A nanobody against a DUF982 protein, variant by variant

The starting design is a 122-residue nanobody that sits against a helical surface of its target, a DUF982 domain-containing protein from Phyllobacteriaceae. All structures and binding outcomes here are computed predictions, with nothing measured in an experiment.

Target sequence: MAGEAAVQFSVSVWVRDGEIGVSPISTVEEALAFIKEWPVDKRGPLYFVASNSLESAVSKSIAADEARARFMDFCDEAGVLAEGRIAL

Starting nanobody: QVQLQESGGGLVQAGGSLRLSCAAAGRTDSINYQGWFRQAPGKEREFVGLMLISTPIINYADSVKGRFIISRDNAKNTVYLQMNSLKPEDTAVYYCAAYVRDSNLGRWIFYWGQGTQVTVSS

The two are predicted to dock like this:
């Protein structure tokens, strides 16, 4: 696959970034980078589901938004999913 | 609540196959993921694979990918684990798991079966 082209989600996933910040995750590659840094001893089962789904989206085996849904489940499990849209 | 009952464990020679079953009862419509974990003696419980129930997309641990196949019989609320090309390191107690998002508590909750022993002899 072209490593330069990002695989876009149709809607960003907002994740908690530190104590008070939120950051958008808009691509499969951004989600993979985020999950790669998750501490090994904090990895629950949805870490593995998300990791596998995101890898499959890179290879086009599944739709990007299906991987987005699995990534959101992981973020919710991990306590880093920000609720709703952030209108700042 | 969700109750899970595993069956199908046993002794098998390396290279062989075995099929585990997991019947779910209770609030089965609440289950988000269903699948399998395993625990070898002296080791922590390890992810094997999970199936998303709403859209049967299945995710496997790397150590079993290509050898293990999860499937579901919707009519029986039963999930299976077909284990092929078994190796001695697959020896473990295999646990069925259901993973449920409890929106009232805001957290994910496991329901576990009692486990079924799989022993792979060399």
């Amino acid at each position: 696959m072209a490593g330069e082209a990002a695989v876009q989600f149709s809607v960003s996933v907002w994740v908690r970034d530190g104590e008070i910040g939120v950051s958008p995750i808009s691509t499969v590659e951004e989600a993979l980078a985020f999950i790669k840094e998750w501490p090994v001893d904090k990895r629950g089962p949805l870490y593995f589901v998300a990791s596998n789904s995101l890898e499959s989206a890179v290879s086009k085996s599944i739709a990007a938004d299906e991987a987005r849904a699995r990534f959101m489940d992981f973020c919710d499990e991990a306590g880093v999913l920000a609720e709703g849209r952030i209108a700042l | 609540q969700v109750q899970l009952q595993e069956s199908g464990g046993g002794l098998v020679q390396a290279g062989g196959s075995l099929r585990l079953s997991c019947a779910a009862a209770g609030r089965t419509d609440s289950i988000n993921y269903q699948g399998w974990f395993r625990q070898a003696p002296g080791k922590e419980r390890e992810f094997v694979g999970l199936m998303l129930i709403s859209t049967p997309i299945i995710n496997y641990a790397d150590s079993v990918k290509g050898r293990f196949i999860i499937s579901r019989d919707n009519a029986k609320n039963t999930v299976y684990l077909q284990m092929n090309s078994l190796k001695p390191e697959d020896t473990a107690v295999y646990y069925c798991a259901a993973y449920v998002r409890d929106s009232n508590l805001g957290r994910w909750i496991f329901y576990w079966g009692q486990g079924t022993q799989v022993t792979v002899s060399s």

Numbering runs sequentially along each chain, with no antibody scheme. The target offers a hydrophobic patch, P45, L46, F48 and V49, covered by the binder's framework residues F37 and F47, along with Y33 in CDR1, L50 in CDR2, and Y99 and F110 in CDR3. Binder N59 touches target V49 and N52.

The rest of the site is largely charged. Binder Y33 hydrogen bonds to target R70 and D73, while CDR2's L52 and I57 rest against target R70 and E66, respectively. In CDR3, R101 and W108 engage target D76, and Y99 hydrogen bonds to target E77. Each variant edits the parent, the best binder so far, and replaces it only if it ranks higher.

What happens with Y33N, L52W, N59W and W108N, spread across all three loops?

Prediction: A large loss, with no reliable placement of the binder. Asparagine at 33 and 108 removes two rings that cover target L46 and hydrogen bond to the charged region, while CDR2 takes on two bulky tryptophans. Either lost coverage or crowding could be responsible.

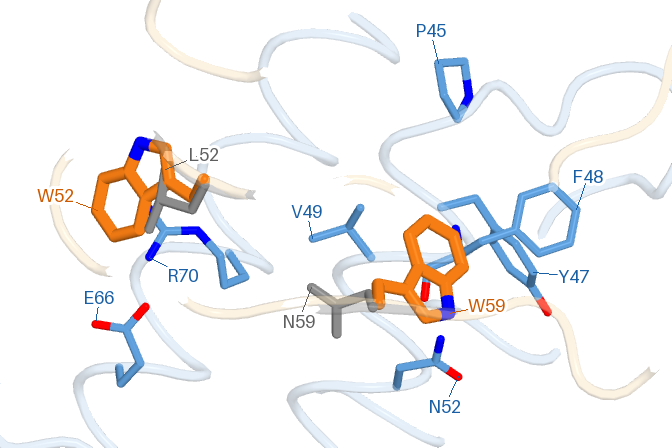
N59W and L52W laid onto the parent's pose near target V49, N52, E66 and R70, with old side chains gray, new ones orange and target residues blue. In every panel, a dashed line is a polar contact in that particular model; the text goes by what most predictions agree on, which may be fewer bonds.

How does the binder fare with L50G and Y99H?

Prediction: Predicted affinity is lower, and the pose is uncertain. Glycine removes the side chain that meets target V49, and histidine may be too short to reproduce tyrosine's hydrogen bond to target E77.

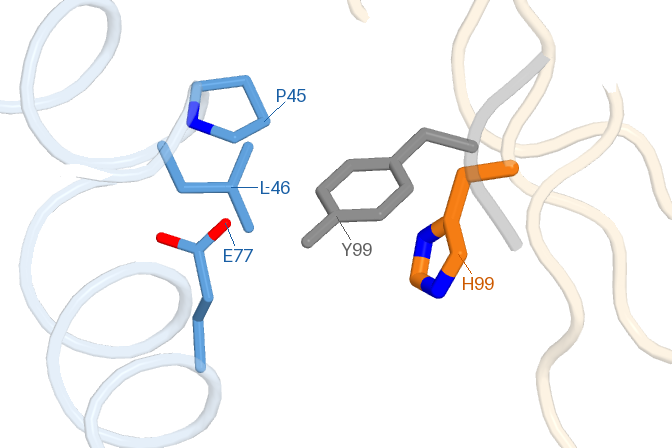
Y99H laid onto the parent's pose beside target P45, L46 and E77.

What about Y33L, L50F, R101I and F110M?

Prediction: This is expected to be a much weaker binder, and it has no dependable pose. Leucine cannot make Y33's hydrogen bonds, and isoleucine cannot make R101's salt bridge to target D76. Those are plausible costs, though none of the four edits is isolated.

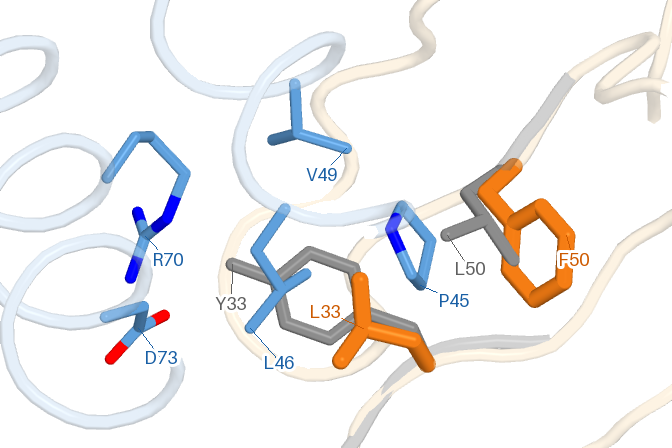
Y33L and L50F laid onto the parent's pose near target L46, V49, R70 and D73.

What comes of L50Y, L52Y and N59Y in CDR2, together with W108S?

Prediction: The modelled interface deteriorates sharply, leaving the new contacts unknown. The parent's W108 spans target L46, D73, D76 and E77, a surface that serine is probably too small to cover. The three tyrosines may contribute too.

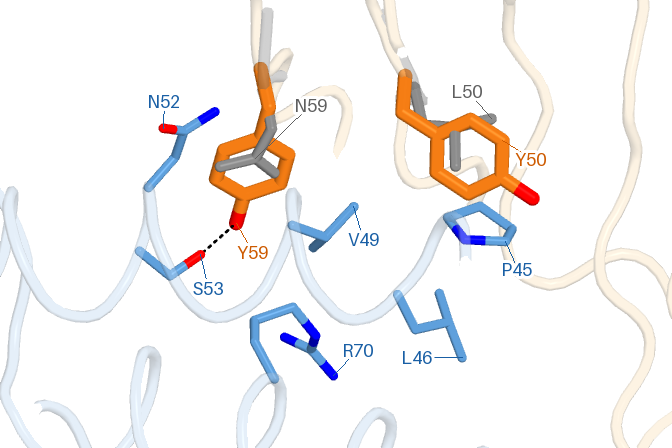
N59Y and L50Y with target P45, V49, N52 and R70.

Where do N59K, Y99K, W108H and F110M leave the design?

Prediction: Far lower predicted affinity, without a trustworthy pose. Three CDR3 aromatics that lie against target P45 or L46 change at once, and lysine at 99 may put a charge uncomfortably near that nonpolar patch.

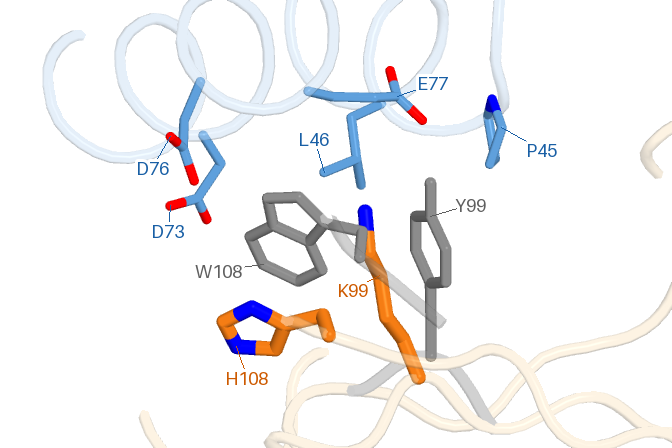
W108H and Y99K laid onto the parent's pose near target P45, L46, D76 and E77.

What if Y33V is paired with R101K?

Prediction: A large loss, and the binder's position is unresolved. Lysine keeps the positive charge that suits target D76, whereas valine gives up both the ring and the hydroxyl of binder Y33. That makes Y33V the likelier cause, although arginine's shape may also matter.

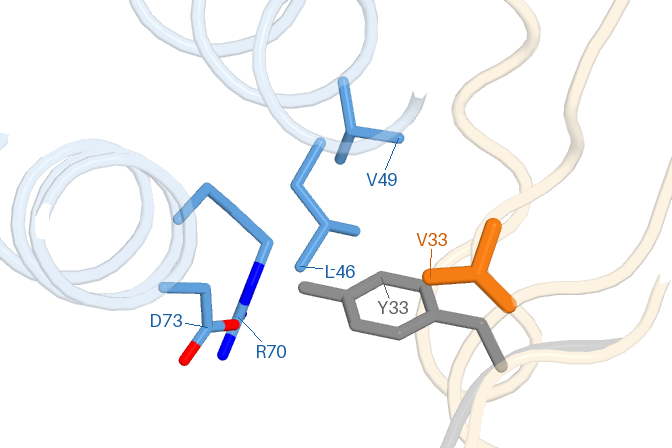
Y33V with target L46, V49, R70 and D73.

How do Y33T, R101K, W108R and F110Y compare?

Prediction: A far weaker binder is expected, with no clear docking arrangement. Threonine has a hydroxyl but probably lacks the reach to bond with target R70 and D73. Arginine at 108 complements the nearby acids in charge, yet may cover target L46 poorly.

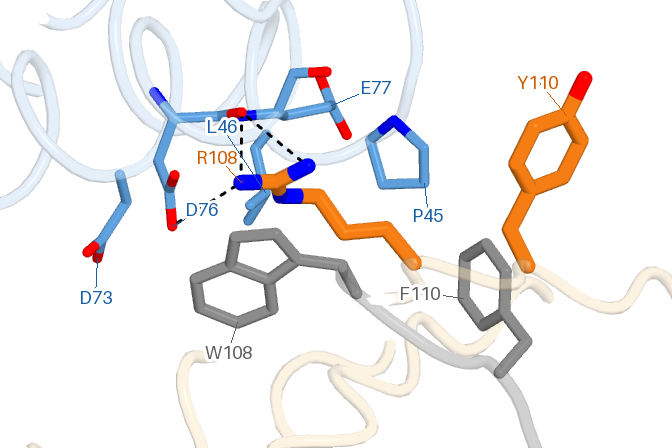
W108R and F110Y with target P45, L46, D73, D76 and E77.

What follows from L50N, I57N and Y99Q?

Prediction: Predicted affinity falls steeply, and no pose is convincing. Polar amides replace side chains that touch target V49, E66, P45, L46 and E77, plausibly leaving the hydrophobic patch poorly matched. The starting design remains the parent.

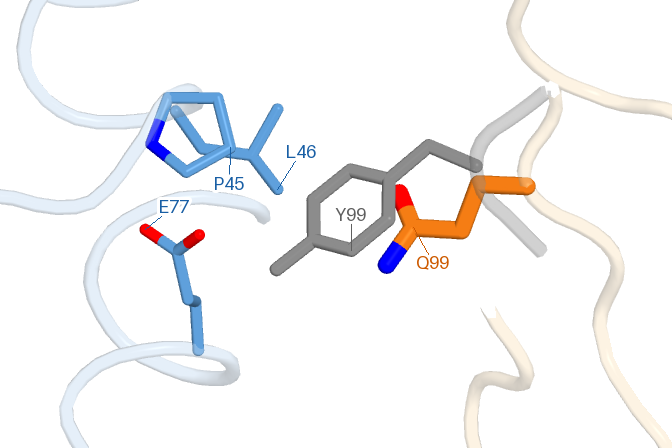
Y99Q laid onto the parent's pose beside target P45, L46 and E77.

What do Q34I in CDR1 and P56G in CDR2 do?

Prediction: A gain, and both edits carry forward. Neither position touches the target consistently before or after, so contacts do not explain it. Isoleucine might improve the nanobody's internal packing, or glycine might let CDR2 relax.

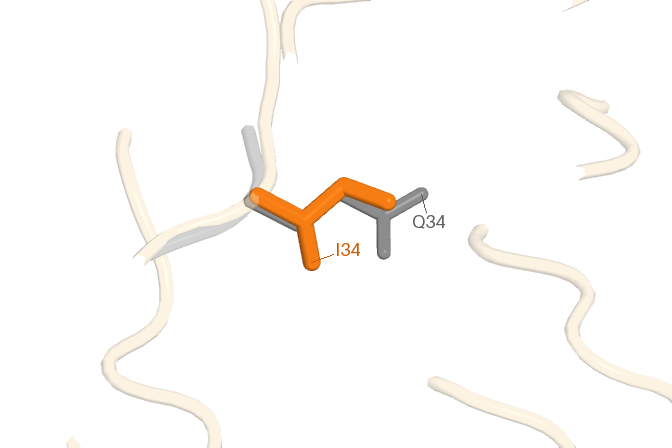
Q34I, with no target residue close enough to be drawn.

What happens with N59Y, Y99L and F110L?

Prediction: The modelled interface improves, making this the new parent. Tyrosine at 59 keeps target V49 and N52, reaches S53 and R70, and hydrogen bonds to E66. The two leucines preserve contact with the hydrophobic patch, although position 99 lets go of target E77 and binder R101 no longer nestles against target D76. The broader reach at 59 may outweigh those losses.

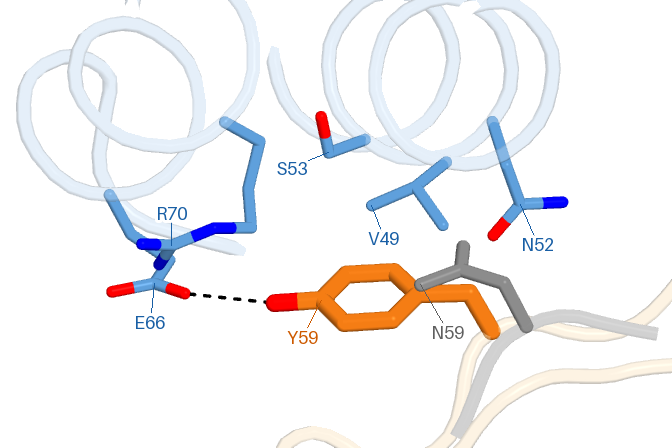
N59Y with target V49, N52, S53, E66 and R70.

How about L50F and L110M, with the reversals Y59N and L99Y?

Prediction: Predicted affinity is higher, and all four edits are kept. Leucine at 50 touches target P45 and V49, and phenylalanine adds L46. Position 59 gives up its extra contacts, but binder Y99 regains its hydrogen bond to target E77, R101 settles back against target D76, and M110 still meets target P45.

Compared with the Q34I and P56G design, only L50F and F110M are new. Fuller coverage of the hydrophobic patch makes phenylalanine the more evident candidate, but the pair is not separated.

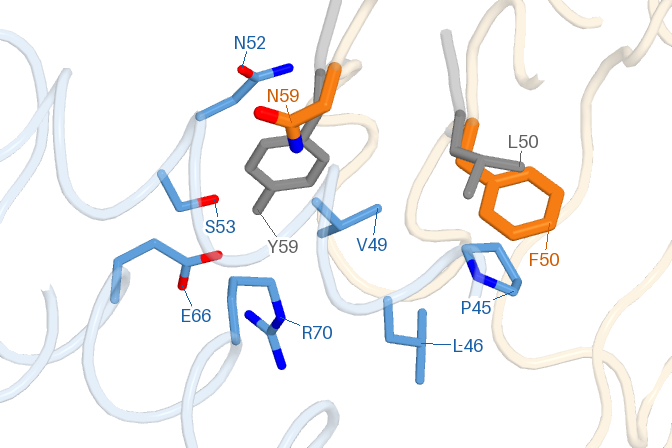
Y59N and L50F with target P45, L46, V49, N52 and E66.

What is the effect of F50D and I57V, both in CDR2?

Prediction: A loss. Aspartate trades the hydrophobic patch for a salt bridge to target R70. Valine keeps target E66 and adds a backbone hydrogen bond to R70, while binder T55 gains a bond to E66. However, target R70 loses its hydrogen bond from binder Y33 and its contact with L52, and binder F37 leaves target P45. The new polar links apparently do not repay what is lost.

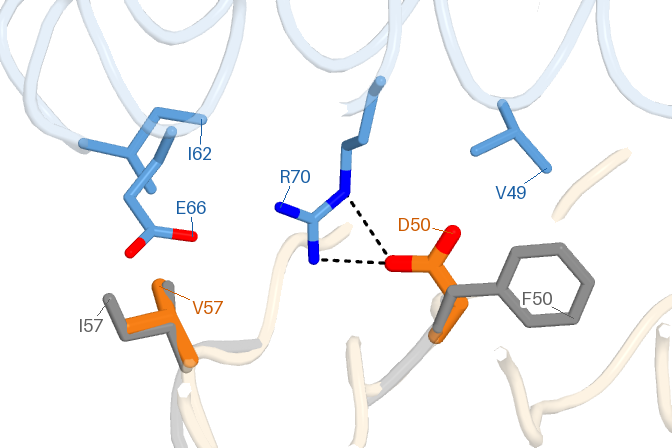
F50D and I57V near target V49, I62, E66 and R70, with the parent laid onto the new pose.

What comes of combining Y33E and W108R?

Prediction: The modelled interface deteriorates greatly, and the binder cannot be placed with confidence. Charged side chains replace two rings that lie against target L46 and D73. Glutamate might attract target R70, but it could also be repelled by D73.

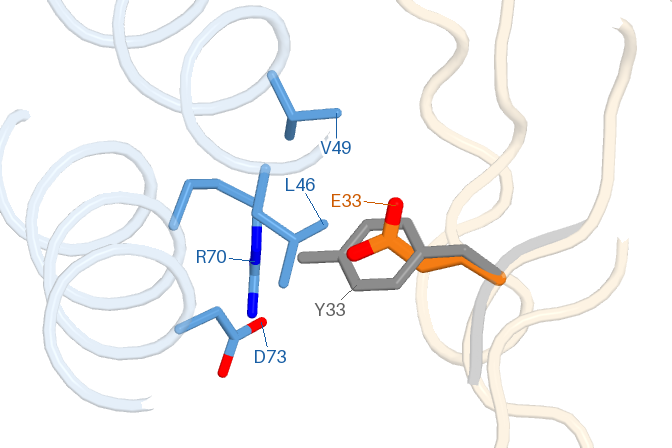
Y33E laid onto the parent's pose near target L46, V49, R70 and D73.

How does the parent respond to F50T, N59Y and Y99L?

Prediction: A large loss. Threonine only grazes target V49, where phenylalanine covers P45, L46 and V49. Binder Y59 exchanges target N52 for S53 and R70, L99 loses target E77, and R101 lies less closely against target D76. Since Y59 and L99 appear together in an earlier predicted gain, suspicion falls mainly on the small, polar residue at 50.

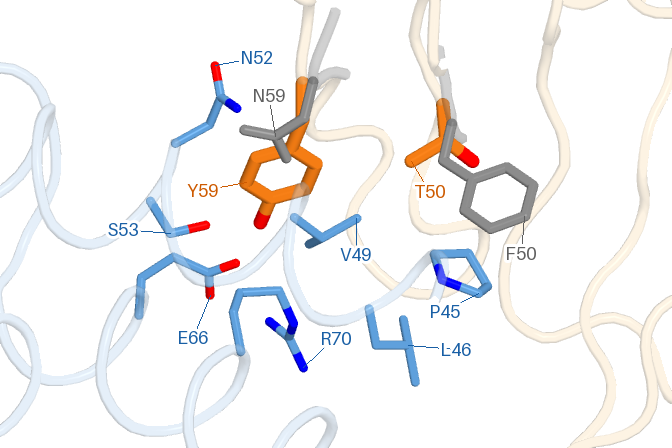
N59Y and F50T with target P45, L46, V49, S53 and R70.

What about L52Y and N59W?

Prediction: This variant is expected to be a weaker binder. Tyrosine meets target R70 just as leucine does, and tryptophan adds contact with R70 and a hydrogen bond to target S53. Yet the backbone hydrogen bond between binder Y60 and target N52 disappears, suggesting that the added bulk shifts this edge of the interface.

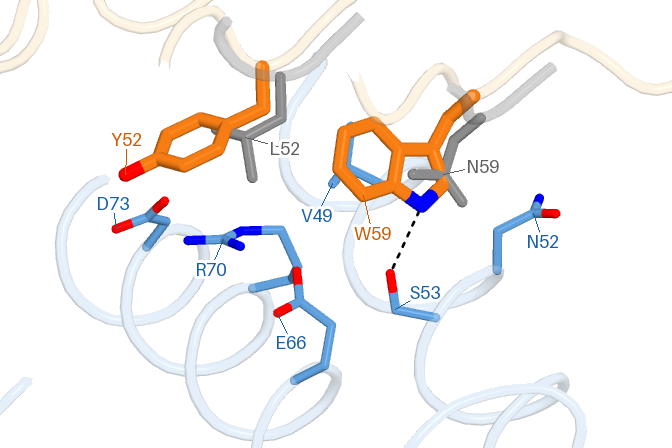
N59W and L52Y with target V49, N52, S53 and R70.

Where do F50I, I57V, Y99R and R101S lead?

Prediction: Predicted affinity is much lower, and the new contacts are too uncertain to read. The edits remove two rings from target P45 and L46, along with the salt bridge to target D76, so both parts of the site probably suffer.

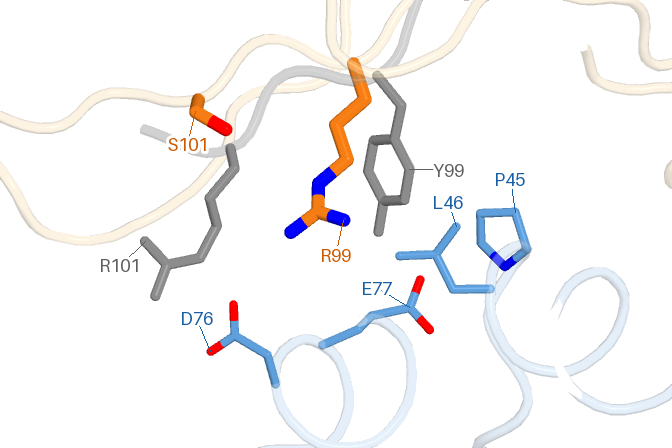
Y99R and R101S laid onto the parent's pose near target P45, L46, D76 and E77.

What do Y33L, N59D and Y99R bring?

Prediction: A large loss, with no well-defined pose. Leucine lacks the hydroxyl that bonds to target R70 and D73, and the new charges at 59 and 99 may be costly to bury beside target V49 and L46.

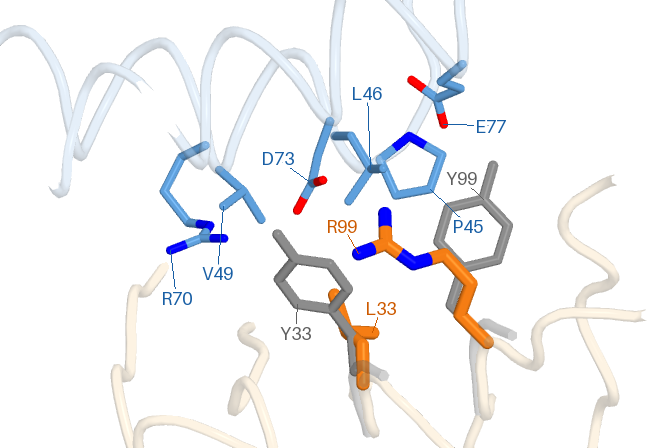
Y99R and Y33L laid onto the parent's pose near target L46, R70, D73 and E77.

What happens with F50T, I57T, N59Y and Y99L?

Prediction: A much weaker binder is expected. Binder T50 just brushes target V49, T57 loses hold of target E66, and L99 drops target E77. Binder Y59 touches only V49, and Y60's backbone bond to target N52 is gone. What tyrosine offers at 59 seems to depend on its neighbours.

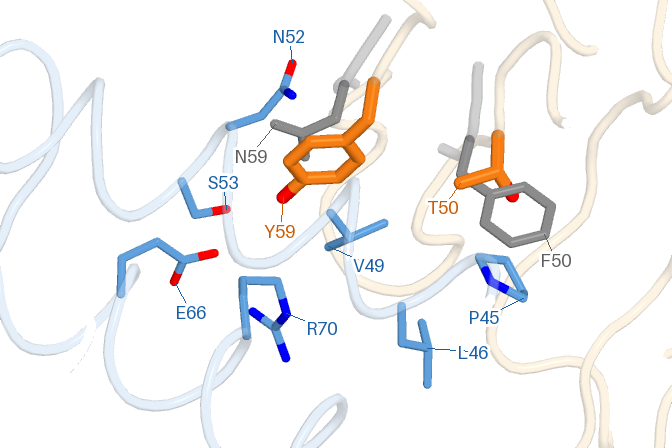
N59Y and F50T with target P45, L46, V49, N52 and E66.

The best design overall carries Q34I, L50F, P56G and F110M relative to the start. Its predicted affinity is far higher, and its interface is modelled with confidence.

Final nanobody: QVQLQESGGGLVQAGGSLRLSCAAAGRTDSINYIGWFRQAPGKEREFVGFMLISTGIINYADSVKGRFIISRDNAKNTVYLQMNSLKPEDTAVYYCAAYVRDSNLGRWIMYWGQGTQVTVSS

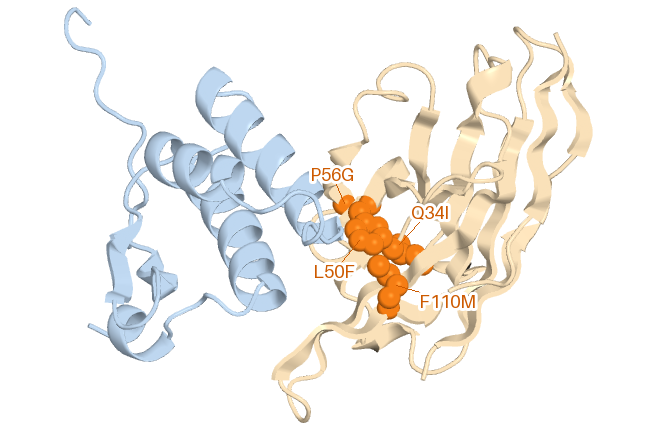
The whole final complex, with the target pale blue, the binder pale orange and side chains that differ from the start as orange spheres.

For this target, the predictions favor broad nonpolar coverage of P45, L46 and V49, bordered by well-placed polar bonds. The best binder has phenylalanine at 50 spanning all three, F37 and M110 against target P45, and F47 against target F48. Leucine at 110 also appears in a predicted gain, as do I34 and G56 away from the contacts.

On the charged side, the predictions favor binder Y33 for target R70 and D73, and W108 and R101 for target D76. Every variant that changes one of these ranks far lower, though always alongside other edits. Tyrosine at 99 links the hydrophobic patch to target E77, with leucine tolerated in one combination. In CDR2, L52 and I57 supply nonpolar contact with target R70 and E66, while 59 takes asparagine, or tyrosine in some settings, preferably with Y60's backbone bond to target N52 intact. The changes to avoid are small or polar residues at 50, charges in place of the rings at 33, 99 and 108, and added bulk that displaces existing hydrogen bonds.